An exposed β-strand edge offers a binder a row of backbone hydrogen bonds, but the side chains of the pairing strand must also fit whatever flanks that edge. On dynein light chain Tctex-type 3, the target here, that meant a partly polar helix on one side and, on the other, a sheet surface running from hydrophobic to polar. Structures and changes in binding were all computed, and none was measured in the laboratory.

Target sequence: MEEYHRHCDEVGFNADEAHNIVKECIDGVLGGEDYNQNNINQWTASIVEQSLTHLVKLGKAYKYIVTCAVVQRSAYGFHTASSCFWDTTSDGTCTVRWENRTMNCIVNVFAIAIVL

Starting minibinder, 73 residues: SERRERRTLNIPGDGPGGGEPKYVRIVVKAVDDLNPERAEPREIDVYANGPISEARIDAIQLEALAEALEALN

Structure prediction before any mutation:
Amino acid sequence: MEEYHRHCDEVGFNADEAHNIVKECIDGVLGGEDYNQNNINQWTASIVEQSLTHLVKLGKAYKYIVTCAVVQRSAYGFHTASSCFWDTTSDGTCTVRWENRTMNCIVNVFAIAIVL
Amino acid sequence: SERRERRTLNIPGDGPGGGEPKYVRIVVKAVDDLNPERAEPREIDVYANGPISEARIDAIQLEALAEALEALN
Repeated sequence: MEEYHRHCDEVGFNADEAHNIVKECIDGVLGGEDYNQNNINQWTASIVEQSLTHLVKLGKAYKYIVTCAVVQRSAYGFHTASSCFWDTTSDGTCTVRWENRTMNCIVNVFAIAIVL
Repeated sequence: SERRERRTLNIPGDGPGGGEPKYVRIVVKAVDDLNPERAEPREIDVYANGPISEARIDAIQLEALAEALEALN
């Protein structure tokens, strides 16, 4: 096996890489914060903008759609999380779930490769 | 309305017993790496009279995602 001769695979959407990018953006905006309704609009917009900026910097031609929801955690009752994933096989997706003691944040990324 | 992609949803909560009212802000934005023009953000303010499950929030986000995808093409 000749690894030094192998050129890099042209990989489509890398969900793990996107997941890490988004998690770091959420940590940067919400880390150390407690729920504050006055800041939710600014936080949500900041997470979306930072995520898009960093995803574009990965360098391949994609159309990206990012959704972000920030939710106050319920102090009452237990709720069971269930995942609804976008199941199109032609594009990449990832979902990032983040939480602290007072908030949940749920980010979805949808990526469509642009053919040059 | 003036073609701004902003909505307000008022919904009942998902859980037993009512619980505290909740506010959820959802923002959806698209970018085209080869074309710097981007769709305007879609903003959804959700006011729930009680707890909201993650599944419900996922469903709202996925619906908004589908609309944004349609707008790209």

The binder's second strand, Y23 to D32, paired with the target strand running from Y62 to Q72, while a binder helix laid residues from E54 to L72 across the target's sheet. Each step mutated the best design so far and was compared with it, and only variants that ranked better were carried forward.

Step 1 introduced A68→L in the binder helix, where alanine had only grazed target I65. Predicted engagement of the target waned, and the starting design was retained. The variant could not be placed on the target reliably, so its contacts gave no explanation, although leucine may have been too bulky for this position.

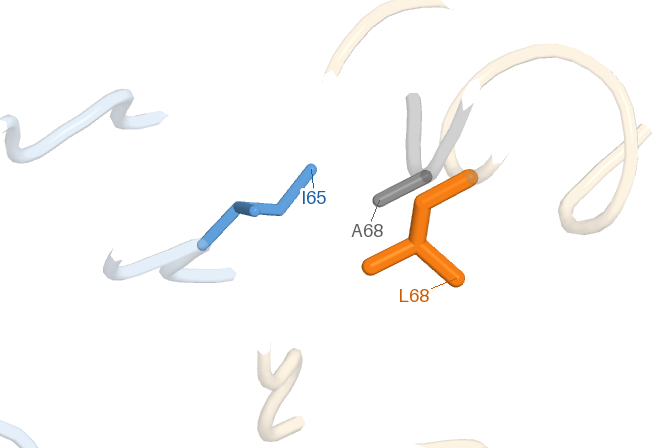
A68→L near target I65, with the old side chain in gray, the new one in orange and the target residue in blue. The close-ups each come from a single predicted structure, whose polar contacts are dashed; the text follows the consensus of the predictions, so the two can differ.

Step 2 made D58→Q in the helix, replacing an aspartate that formed a salt bridge with target R97. The mutation appeared to improve modelled binding and was carried forward. Glutamine hydrogen-bonded to target N108 instead, suggesting that a longer, neutral amide suited this polar part of the sheet better than a short carboxylate.

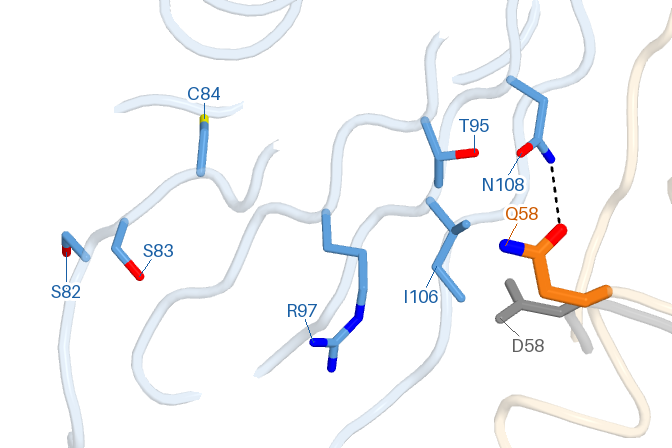
D58→Q among target residues including T95, R97, I106 and N108.

In step 3, R25→N replaced a strand arginine that lay against target I40, N41 and T44 and hydrogen-bonded to N41. Per the model, binding moved upward, and the variant became the best design so far. Asparagine kept contact with target N41 and hydrogen-bonded to T44. Binder V27 also reached target A45, while binder E54 lost its salt bridge to target R97. A compact polar side chain may have let the strand settle more comfortably beside the target helix.

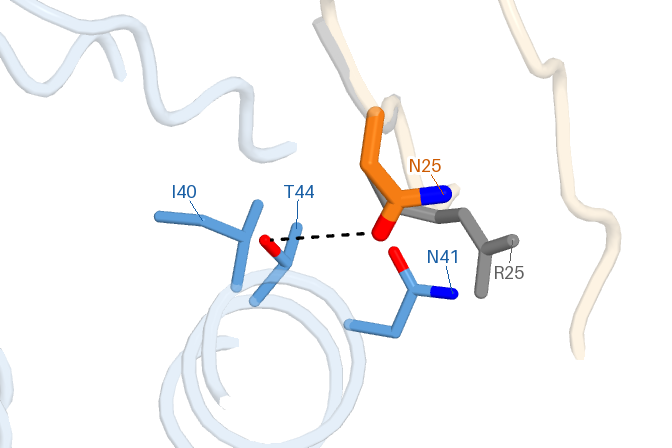
R25→N beside target I40, N41 and T44.

Step 4 tested E54→M in the helix, where glutamate now hydrogen-bonded to target N104 and touched I106. Predicted affinity was neither gained nor lost, so glutamate stayed. Methionine rested against target V71, N104 and I106, and the hydrogen bond from binder N25 to target T44 disappeared. Added nonpolar contact may have offset the lost polar interactions.

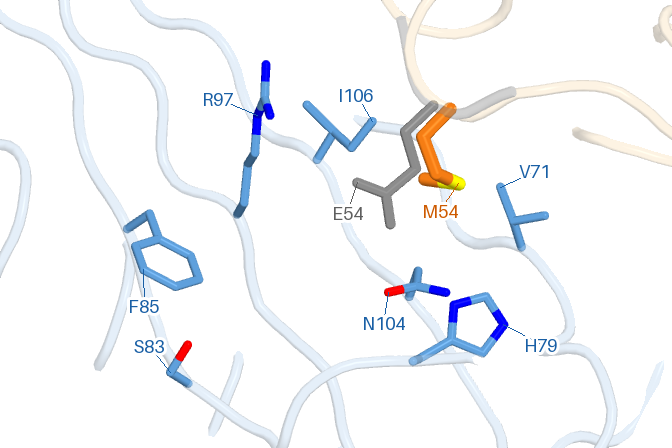
E54→M with nearby target residues including V71, R97, N104 and I106.

Step 5 reversed a strand charge with K29→D. Lysine had formed a salt bridge with target E49, touched L52 and paired with the V66 backbone. Computed engagement persisted essentially unchanged, and the mutation was set aside. Aspartate lost the salt bridge but kept the other two interactions, and binder V31 gained contact with target V56. The ion pair therefore seemed dispensable.

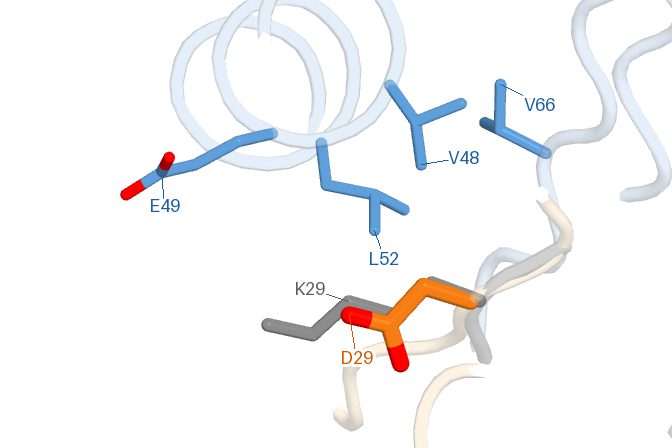
K29→D near target V48, E49, L52 and V66.

Step 6 placed P16→E in a binder loop, at a proline with no consistent target contact. The mutation appeared to have no effect on predicted binding and was not kept. Glutamate likewise found no lasting partner. Despite some shifts in contacts elsewhere, this position probably lay too far from the interface to matter.

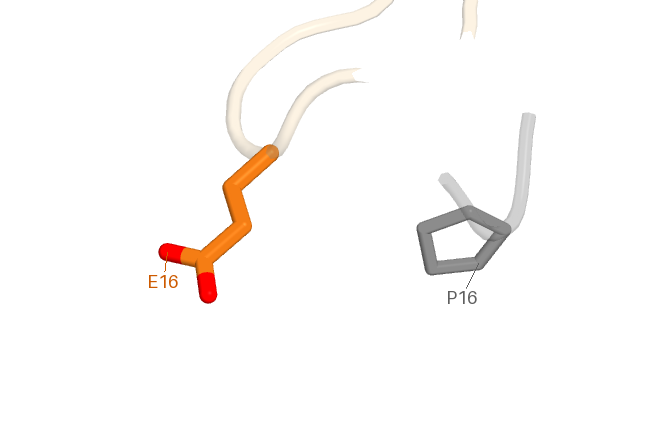
P16→E, with the old binder overlaid on the new pose and no target residue close enough to draw.

In step 7, Y23→R replaced a strand tyrosine that hydrogen-bonded to target N41. Relative to the best design so far, modelled binding moved downward, and tyrosine was retained. Arginine also bonded to target N41, but amid other rearrangements binder K22 and E54 lost hydrogen bonds to target Q72 and N104, respectively. The aromatic ring may have fitted beside the target helix in a way that a flexible cation could not.

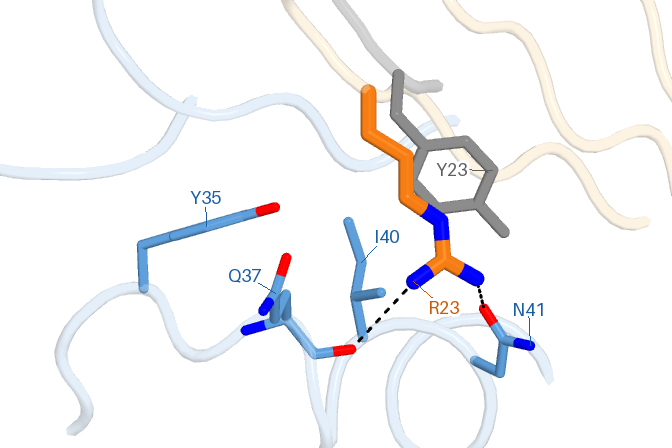
Y23→R beside target Y35, Q37, I40 and N41.

Step 8 used E54→Q to neutralize the glutamate that bonded to target N104 and touched I106. The result was neither a gain nor a loss of predicted affinity, and the mutation was dropped. Glutamine hydrogen-bonded to target R97 and lay against N104 and I106. As with methionine, a negative charge seemed unnecessary here.

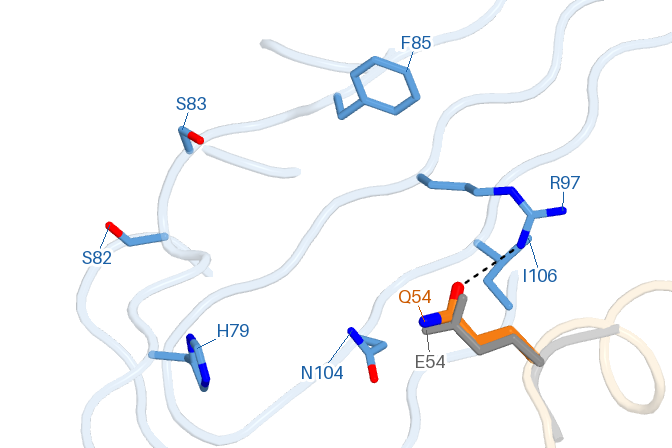
E54→Q among target residues including R97, N104 and I106.

Step 9 combined D33→A, at a loop residue touching target V56 and Y62, with L65→A, at a helix residue touching target I65 and F110. Predicted engagement intensified, and both mutations were carried forward. Binder A33 made a backbone hydrogen bond with target Y62 and contacted Y64, while binder A65 kept only target F110. Binder L34 reached target A61, and binder E54 regained its salt bridge. Removing charge or bulk may have helped the end of the strand to seat, but neither mutation was tested alone.

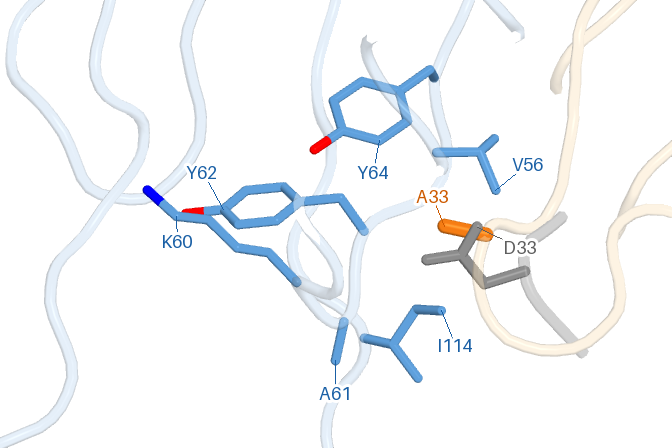
D33→A near target residues including V56, A61, Y62 and Y64.

Step 10 paired I26→M in the strand with P36→M in the following loop. Isoleucine had only brushed target T44, C68 and A69, and proline had rested on target V56. Together they appeared to leave computed binding unaffected, and neither was kept. Binder M26 contacted target A69 and binder M36 stayed on target V56, so the flexible side chains probably offered much the same fit as the originals.

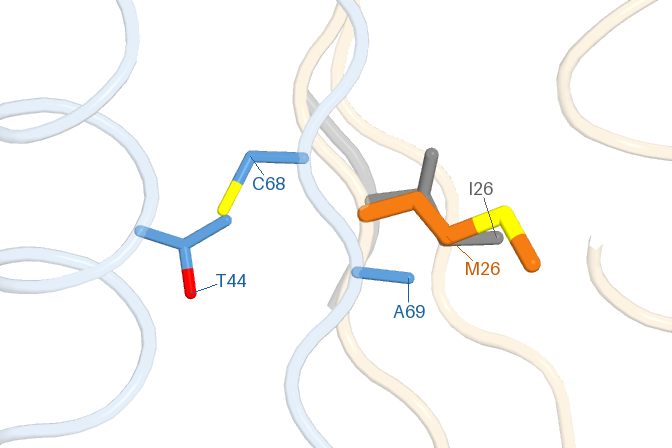
I26→M beside target T44, C68 and A69.

Step 11 made V28→S at a strand valine lying against target T67. Per the model, binding moved neither up nor down, and valine remained. Serine preserved the contact and added a hydrogen bond to T67, while binder Q61 switched its bond from that threonine's side chain to its backbone. Threonine bears both a methyl and a hydroxyl group, which may explain why it accepted either neighbour.

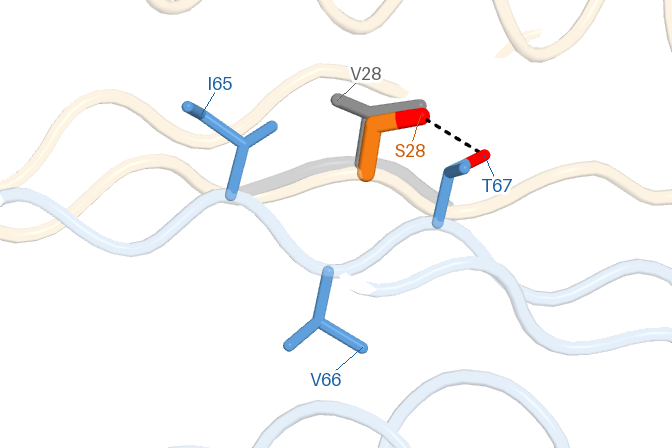
V28→S opposite target I65, V66 and T67.

In step 12, L69→I altered a helix leucine in contact with target I65 and I112. No predicted affinity was gained or lost, and leucine stayed. Isoleucine held both contacts and also reached target K63, suggesting that this hydrophobic patch tolerated either branching pattern.

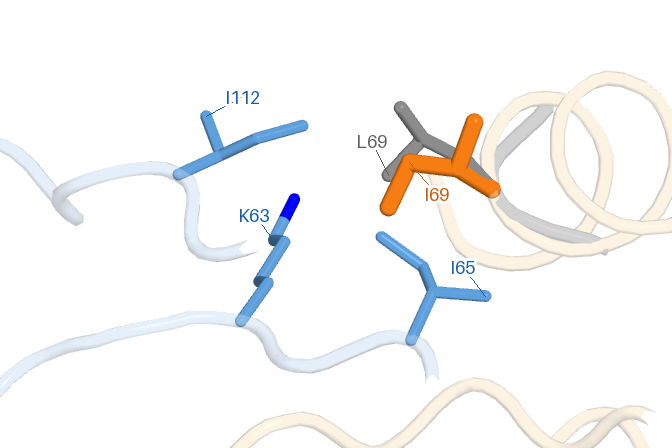
L69→I near target K63, I65 and I112.

Step 13 introduced E54→I, where glutamate then touched target R97 and I106 and formed a salt bridge with the former. Modelled engagement remained about the same, and the mutation was not adopted. Isoleucine lay against target R97, N104 and I106, and binder Q58 lost its hydrogen bond to target N108. Charged, polar and nonpolar side chains thus all seemed acceptable at this position.

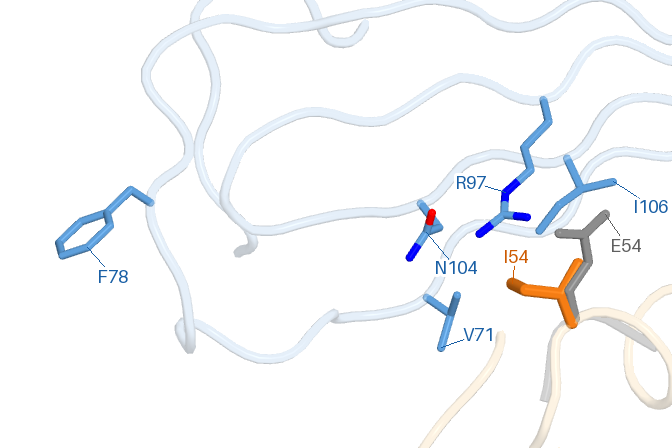
E54→I with target V71, F78, R97, N104 and I106.

Step 14 combined V27→L with A33→Y. Valine had contacted target T44, A45 and V48 and paired with the C68 backbone, while alanine had touched target Y64 and paired with Y62. The mutations appeared to impair predicted binding severely and were rejected. Leucine kept all of valine's contacts, and tyrosine kept the backbone bond but lay against target G59, K60 and A61. Binder L34 and P36 lost their contacts with target A61 and V56, respectively. Added bulk may have displaced the loop or crowded the strand, but the two effects could not be separated.

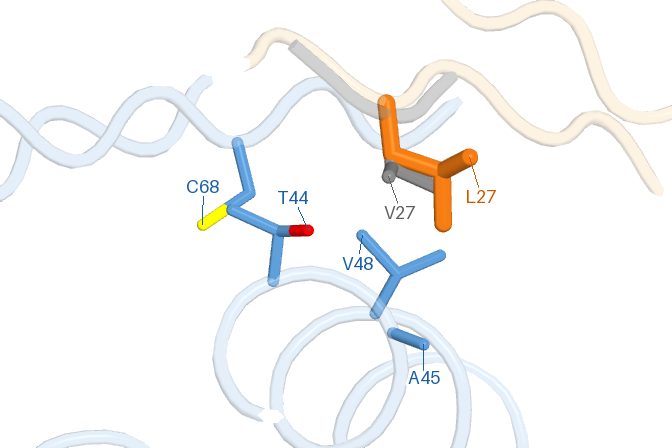
V27→L beside target T44, A45, V48 and C68.

Step 15 made L72→I at the end of the helix, where leucine touched target K63. Computed binding stayed level with the best design so far, which was retained. Isoleucine made the same contact, and binder D32 also reached that lysine. A flexible lysine probably placed few demands on its neighbour's shape.

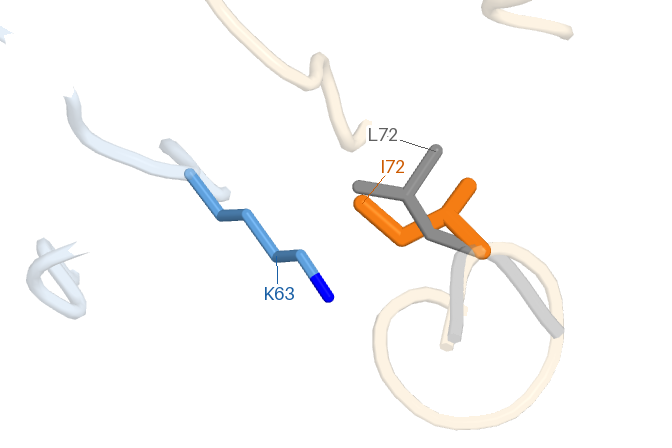
L72→I next to target K63.

Step 16 changed adjacent strand residues with K29→I and A30→F. Lysine had engaged target E49, L52 and the V66 backbone, and alanine had rested on target I65. A large amount of predicted affinity was lost, and both mutations were discarded. Isoleucine kept the backbone pairing and touched target V48 and L52, while phenylalanine contacted target K63 and I65. Binder L34, Q58 and N73 each lost an interaction. Because K29→D had given up the salt bridge without penalty, crowding by the ring or the branched isoleucine was the likelier cause, although neither was isolated.

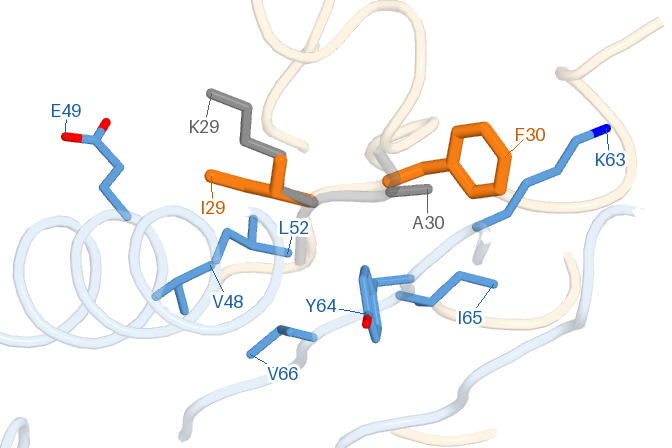
K29→I and A30→F among target residues including V48, E49, L52, K63 and I65.

Step 17 applied A65→G to the helix alanine that touched target F110. Predicted engagement persisted about unchanged, and alanine was kept. Glycine only skimmed target I65 and T67, which suggested that a side chain at this position contributed little.

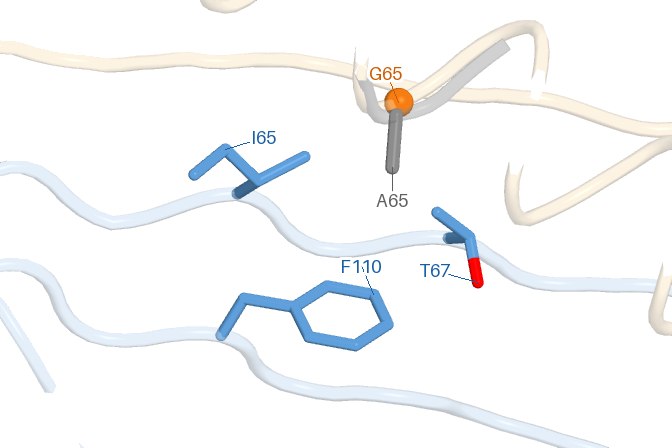
A65→G near target I65, T67 and F110.

The best design overall came from step 9 and carried R25→N, D33→A, D58→Q and L65→A. It ranked far above the starting design, and its interface was predicted with confidence.

Final sequence: SERRERRTLNIPGDGPGGGEPKYVNIVVKAVDALNPERAEPREIDVYANGPISEARIQAIQLEAAAEALEALN

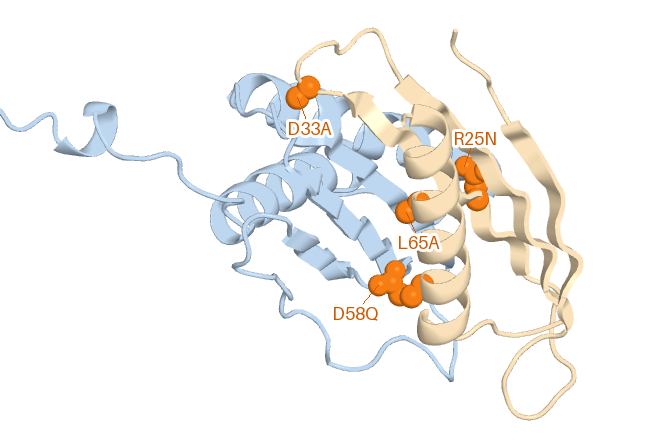
The final complex, with the target in pale blue, the binder in pale orange and side chains that differ from the start as orange spheres.

Taken together, the predictions favored a binder strand whose backbone at positions 27, 29, 31 and 33 paired with target C68, V66, Y64 and Y62. Beside the target helix, they preferred tyrosine to arginine at binder position 23 and a compact asparagine to arginine at 25, with valines at 27 and 31 supplying nonpolar contact. In the binder helix, they favored a neutral amide at 58 near target N108. Binder Q61 hydrogen-bonded to target T67, and binder I57, L62 and L69 covered hydrophobic parts of the sheet, although of these four only position 69 was varied. Alanines at binder positions 33 and 65 were favored as a pair, while positions 16, 28, 54 and 72 tolerated the substitutions tried, and the salt bridges from 29 and 54 appeared optional. Besides arginine at 23, the predictions mainly disfavored added bulk: leucine at 68 and, most strongly, leucine at 27 with tyrosine at 33, or isoleucine at 29 with phenylalanine at 30.